Shaping a helical minibinder against a DUF7344 protein

An arginine on one of the target's helices marked the binding site, offering a charged, hydrogen-bonding side chain beside a surface rich in leucine. The target was a DUF7344 domain-containing protein from Haloarculaceae, and the binder was a 76-residue minibinder.

Target sequence: MTGQETRTQPSLDAALTALADRKRRRVLVSLFGSGPESPSPPLHLHELHRVETEPQSFEIDMCHVHLPKLADEGYIQWDRDTGEIARGPRFDELRPLLDCLVENADELSGDVF

Starting binder: SPETDARVLLTLLRALSSLMKPVGKDKRARELAFEVVKSIAEDLFDANGVSEKARKKINKELDKEYEKYNKIYEAQ

Folding the sequences together gives this model.
Amino acid sequence: MTGQETRTQPSLDAALTALADRKRRRVLVSLFGSGPESPSPPLHLHELHRVETEPQSFEIDMCHVHLPKLADEGYIQWDRDTGEIARGPRFDELRPLLDCLVENADELSGDVF
Amino acid sequence: SPETDARVLLTLLRALSSLMKPVGKDKRARELAFEVVKSIAEDLFDANGVSEKARKKINKELDKEYEKYNKIYEAQ
């Protein structure tokens, strides 16, 4: 009885899973930019590692695990030839969660990365 | 520092509260949202030099707050 009303929404599960890793959060927050209404310019991976303790390990994980995962879900578009990362067709599904994260951790999110 | 630890805890509690709103009734989504908060917590601990003793205390407070949300949604 109760189980049918509380069935998991697959798109919400995917969105939360996408945000459960620091490296993926950094990409998604960077693409989110200063607001959900504005298109962000393309992002390049080198722009993300400036504050990383281990930049080489960060890039390896990003290219082999995280960017393919986000692209497969449709949250980003990643051009391996140019190195450009942009919002994907399903990026807007993340917006309610990203609003929550940015609004609450805006001051500390910049320090964490 | 005790001030930094309190600020980190407050930030994590606000994030938890905010994420529980869009996922509230869906137990699986609440579990995943809590995993997101715990991932953020590890980042904040590292960035702010939070001691192992303080990490245990903060994680215990997060677990306690998460349990309160589960009780609220189970009671409806």
């Amino acid at each position: 009885m109760t189980g049918q009303e509380t069935r998991t929404q697959p798109s919400l599960d995917a969105a939360l899973t996408a945000l459960a890793d620091r490296k993926r959060r950094r990409v998604l927050v960077s693409l989110f930019g200063s607001g959900p209404e504005s298109p962000s310019p393309p992002l390049h991976l080198h722009e993300l590692h400036r504050v990383e303790t281990e930049p080489q390990s960060f890039e390896i994980d990003m290219c082999h695990v995280h960017l393919p995962k986000l692209a497969d879900e449709g949250y980003i578009q990643w051009d391996r030839d140019t190195g450009e990362i942009a919002r994907g067709p399903r990026f807007d599904e993340l917006r309610p969660l990203l609003d929550c994260l940015v609004e609450n951790a805006d001051e500390l999110s910049g320090d964490v990365f | 520092s005790p001030e930094t630890d309190a600020r980190v805890l407050l930030t994590l509690l606000r994030a938890l509260s905010s994420l529980m709103k869009p996922v509230g009734k869906d137990k699986r989504a609440r579990e995943l949202a809590f995993e997101v908060v715990k991932s953020i917590a590890e980042d904040l601990f590292d960035a702010n030099g939070v001691s192992e003793k303080a990490r245990k205390k903060i994680n215990k407070e997060l677990d306690k707050e998460y349990e309160k949300y589960n009780k609220i949604y189970e009671a409806q």

All structures and outcomes were computed, and none was confirmed by experiment. Each variant was built on the best design so far, called the reference, and compared with it. Residues belong to the binder unless identified as the target's.

Upon the swap S39F, the complex was predicted to form far less readily. In helix 2, S39 had hydrogen-bonded to target R25 and the backbone of target A20. The variant could not be placed reliably on the target, perhaps because phenylalanine is bulky and has no hydroxyl to make those bonds.

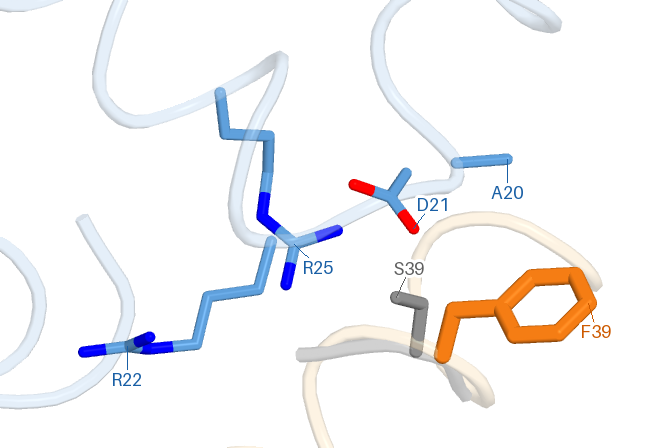
S39F near target A20, D21, R22 and R25, with the old side chain gray, the new one orange and target residues blue. In every panel, a dashed line is a polar contact in that particular model; the description keeps to bonds found in a majority of the models.

In the T11S variant, the predicted interaction was preserved. This helix 1 residue rested against target L108 as either threonine or serine, so the extra methyl group seemed dispensable. The starting design remained the reference.

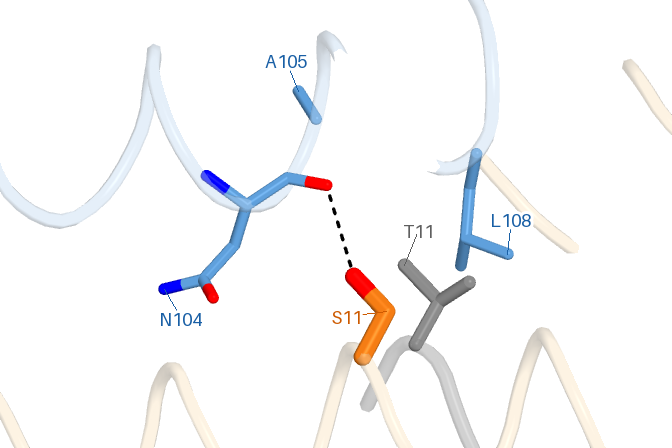
T11S near target N104, A105 and L108.

Grafting S18I onto the reference loosened its predicted grip. In helix 1, serine had lain against target C100 and hydrogen-bonded to target N104. Isoleucine touched both but could not make the bond, which probably mattered more than the added nonpolar surface.

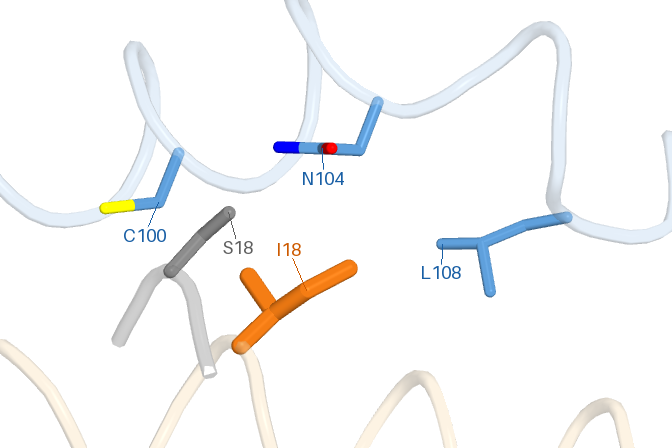
S18I near target C100, N104 and L108.

With R14W, V23G and L32V together, predicted binding fell sharply. In helix 1, tryptophan made no lasting contact where R14 had grazed target N104, and glycine gave up the contact of V23 with target L12. In helix 2, V32 kept target L16 but exchanged target D13 for T17. The binder shifted, gaining hydrogen bonds from D5 to target S109 while T11, S18 and I40 lost their packing. No single swap could be blamed.

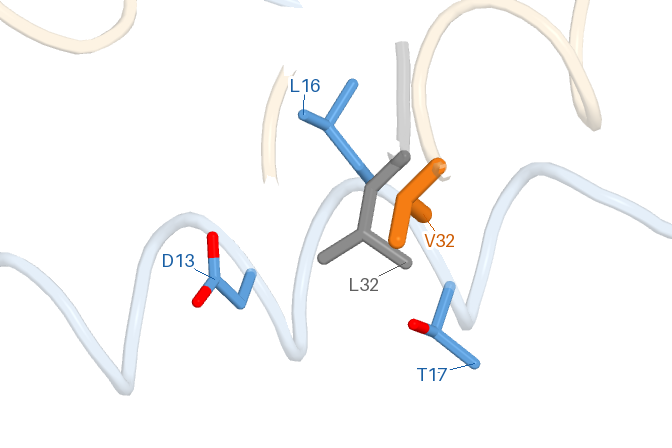
L32V near target D13, L16 and T17.

In the variant combining L19Y, D26Y and S39Q, the modelled interaction was greatly weakened, and no dependable arrangement emerged. L19 in helix 1 had lightly touched target L97, C100 and L101, while D26 in the loop had lain near the like charge of target D13. All three replacements were larger, so crowding was plausible, as was disruption of the S39 hydrogen bonds.

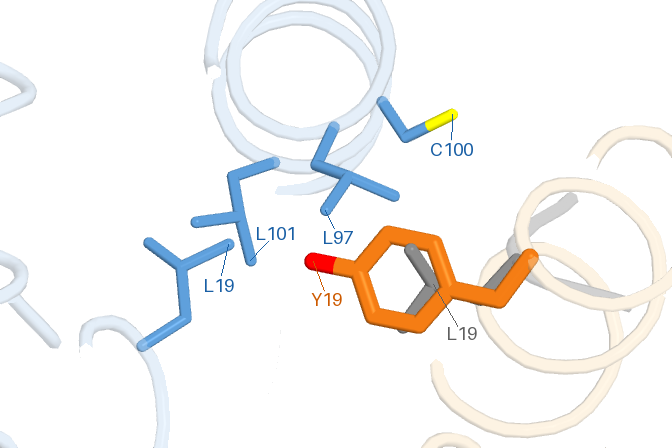
L19Y near target L19, L97, C100 and L101.

Grafting D43P onto the reference greatly loosened its predicted grip, leaving its position on the target uncertain. D43 had leaned on target R22 and formed a salt bridge with target R25. Proline removed the charge and, lacking a backbone amide hydrogen, may also have distorted this stretch of helix 2.

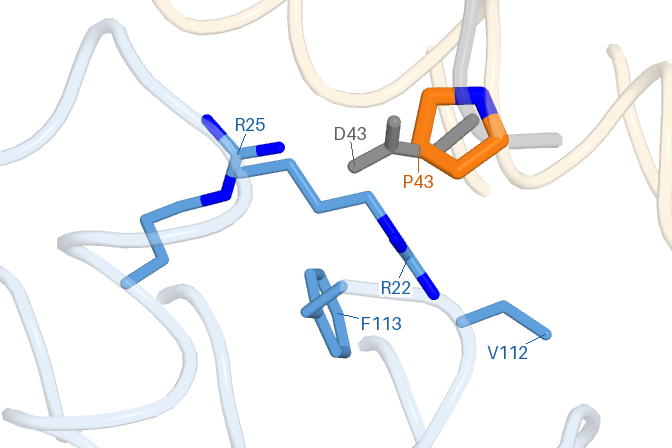
D43P near target R22, R25, V112 and F113.

Upon the swaps A15P, D26P and L44I, the complex was expected to form much less readily, and no reliable structure of it was obtained. A15 had brushed target N104, D26 had been near target D13, and L44 in helix 2 had covered target L108 and V112. Proline within helix 1 was a likely cause, although the swaps were not separated.

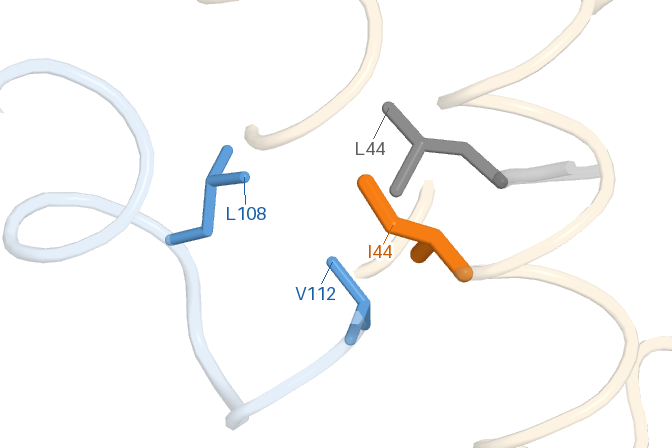
L44I near target L108 and V112.

In the variant carrying T11S, P22I and L44M, the predicted interaction was strengthened. P22 in helix 1 had only skimmed target L12 and L97, whereas isoleucine settled against target L97 and C100, a suitable setting for a nonpolar side chain. S11 and M44 both touched target L108, and I40 gained target F113. Since T11S alone had been neutral, the gain probably involved the other swaps. This variant became the reference.

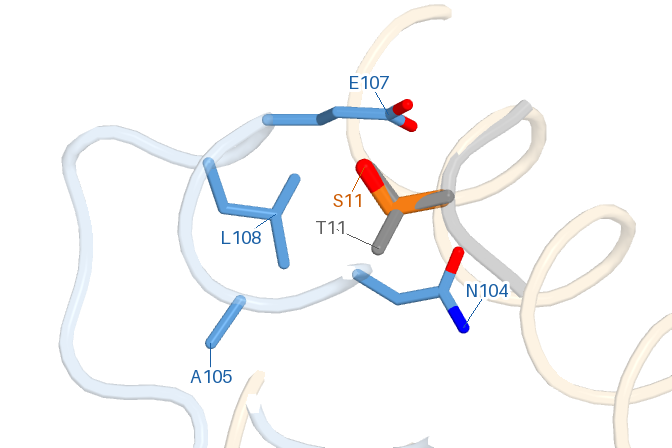
T11S near target N104, A105, E107 and L108.

Grafting S39K onto the new reference severely loosened its predicted grip, and the binder found no trustworthy placement. Serine had hydrogen-bonded to target A20 and R25. Lysine presumably needed too much room, and its positive charge would have been unwelcome beside the arginine.

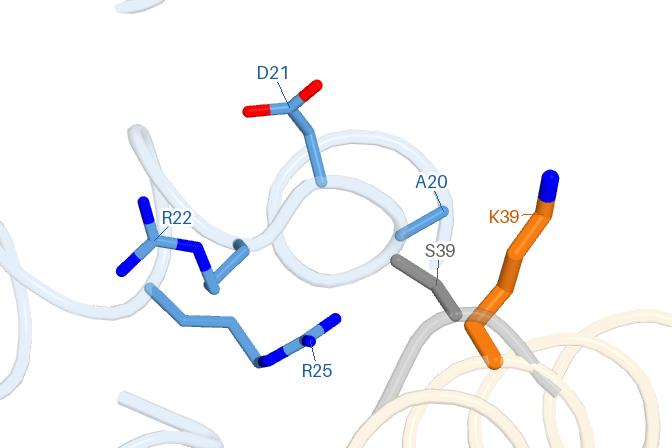
S39K near target A20, D21, R22 and R25.

Upon the swap I40V, the complex was predicted to form more readily. In helix 2, isoleucine had contacted target R25 and F113, whereas valine contacted target R25 and L108. R14 gained target N104, I22 gained target P96 and V36 gained target L101, although M44 lost target L108. The shorter side chain may have let both helices seat better. This variant became the reference.

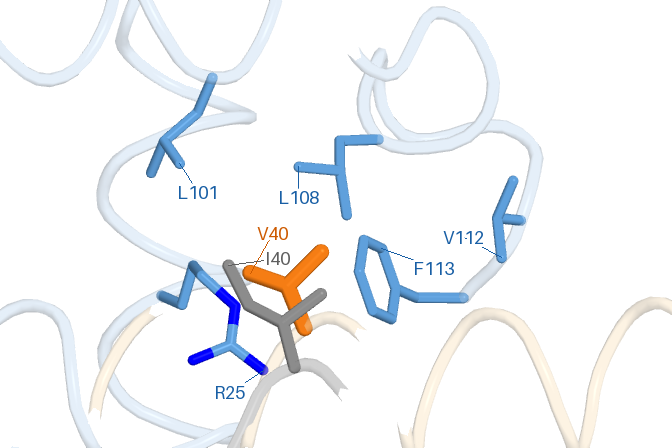
I40V near target R25, L101, L108, V112 and F113.

In the variant with A29E, A33E and V40L, all in helix 2, the computed interaction was much weaker. Both alanines had been at the fringe of the contact. E29 reached target L12 but brought negative charge near target D13, and E33 still only grazed target L16. Leucine lost the snug contacts of V40 with target R25 and L108. Repulsion and poorer fit may both have outweighed a new salt bridge between R28 and target D13.

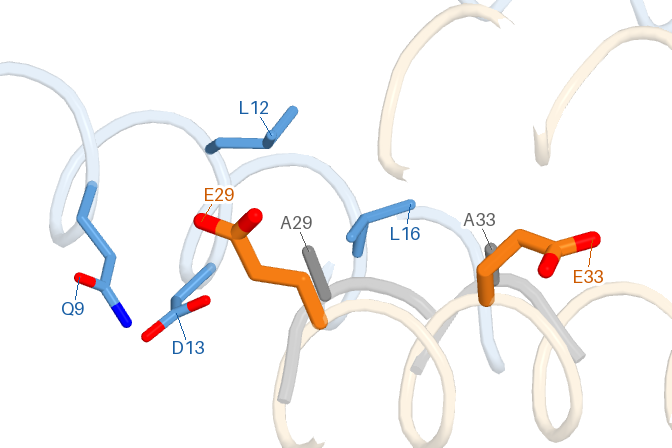
A29E and A33E near target Q9, L12, D13 and L16.

Grafting L19T, D26H and M44N onto the reference loosened its predicted grip. Histidine removed the like-charge pairing with target D13 and hydrogen-bonded to target Q9. T19 retained the leucine's contact with target C100, and N44, like the methionine, stayed peripheral. However, V40 lost target L108, and reduced nonpolar packing may have outweighed any benefit in the loop.

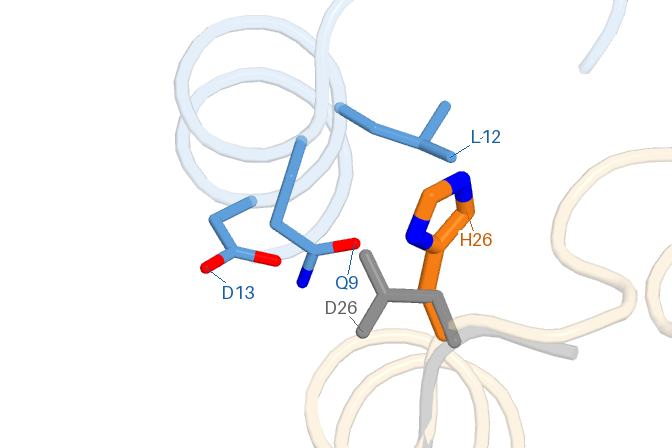
D26H near target Q9, L12 and D13.

Upon the swap S39M, the complex was predicted to form far less readily. Methionine lay against target A20, but the serine's hydrogen bonds vanished. L19 gained target L97, while V36 lost target L16 and V40 lost target L108. As with the earlier replacements, a larger side chain appeared unable to stand in for the small hydroxyl.

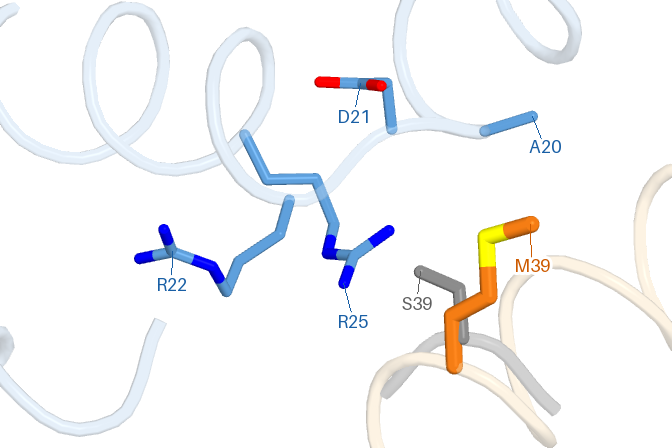
S39M near target A20, D21, R22 and R25.

In the variant combining S11V, V23M and V40I, the modelled interaction was greatly weakened. V11 pressed on target N104 and L108 where serine had made only glancing contacts, M23 added target L16 to L12, and I40 exchanged target L108 for L101 and F113. Salt bridges appeared from R14 to target E107 and from R28 to target D13. Yet R14, S18 and I22 lost packing against target N104, C100 and P96, respectively, suggesting that the added bulk unseated helix 1.

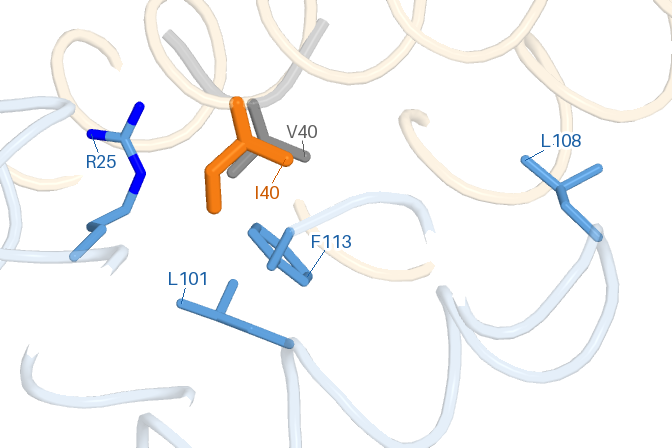
V40I near target R25, L101, L108 and F113.

Grafting D43N onto the reference left its predicted grip about the same. The salt bridges to target R22 and R25 disappeared, but asparagine stayed against target R22 and hydrogen-bonded to the backbone of target V112. S11 and M44 also regained target L108. These contacts may have compensated, so the charge seemed optional. The reference kept its aspartate.

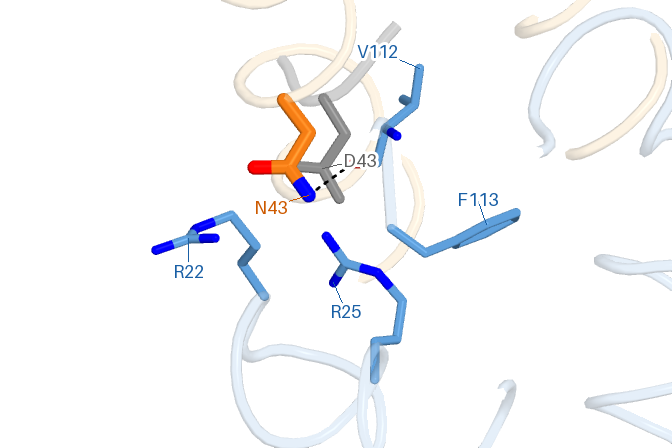
D43N near target R22, R25, V112 and F113.

Upon the swap F34L, the complex was expected to form about as readily. Neither side chain at this helix 2 position made a lasting contact with the target, which probably explained the indifference. The swap was not retained.

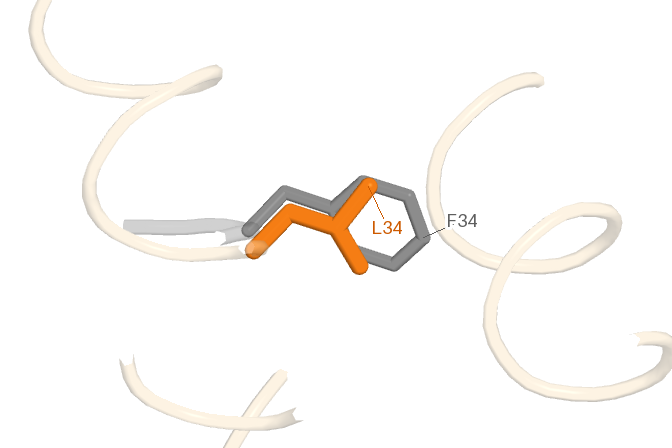
F34L, with no target residue close enough to be drawn.

In the I22S variant, the predicted interaction was greatly weakened. Isoleucine had covered target P96, L97 and C100, whereas the small, polar serine only brushed the last two. This single swap suggested that nonpolar bulk here was a major support of the interface.

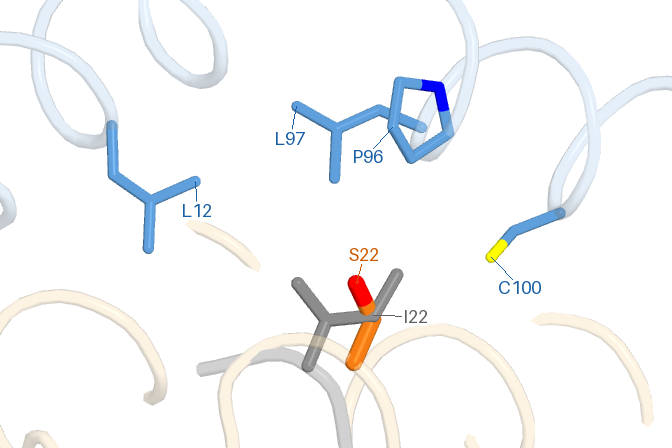
I22S near target L12, P96, L97 and C100.

Grafting A47P onto the reference left its predicted grip essentially unchanged. Alanine had made no persistent contact, and proline just reached target S109. L19 gained target L97, and M44 replaced V40 against target L108. Proline may have been tolerated because it lay farther along helix 2, beyond the main contacts. It was not carried forward.

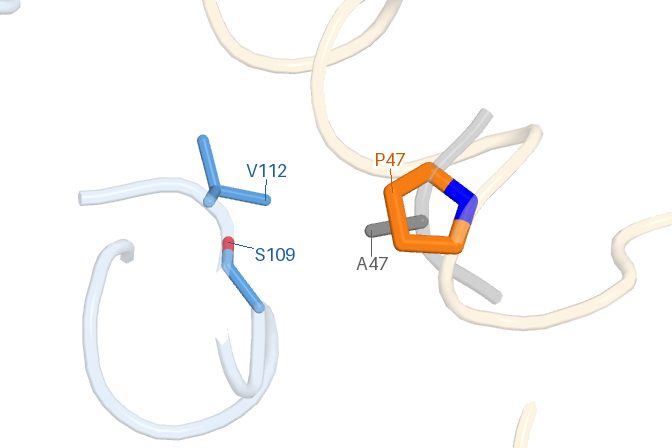
A47P near target S109 and V112.

The best design carried T11S, P22I, I40V and L44M. Its modelled interface was confident, and it was predicted to bind far better than the starting design.

Final binder: SPETDARVLLSLLRALSSLMKIVGKDKRARELAFEVVKSVAEDMFDANGVSEKARKKINKELDKEYEKYNKIYEAQ

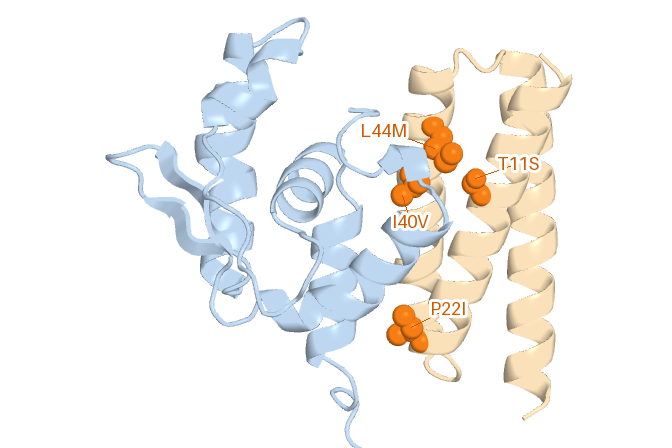
The final complex, with the target pale blue, the binder pale orange and side chains that differ from the start as orange spheres.

The predictions favored small polar side chains at two positions: S39, bonding to target R25 and the backbone of target A20, and S18, bonding to target N104. They favored nonpolar bulk at position 22, with isoleucine against target P96, L97 and C100, and valine over isoleucine at position 40, beside target R25 and L108. Position 43, near target R22 and R25, accepted aspartate or asparagine. L19, V23, L32 and V36 supplied further nonpolar contacts, and R7 paired with target E107, though none was tested alone.

The predictions disfavored larger side chains at position 39, isoleucine at 18, serine at 22 and proline at 43. Combined swaps also suggested avoiding proline at 15 and further negative charge near target D13. New contacts brought no predicted gain when they came at the cost of the central packing and hydrogen bonds.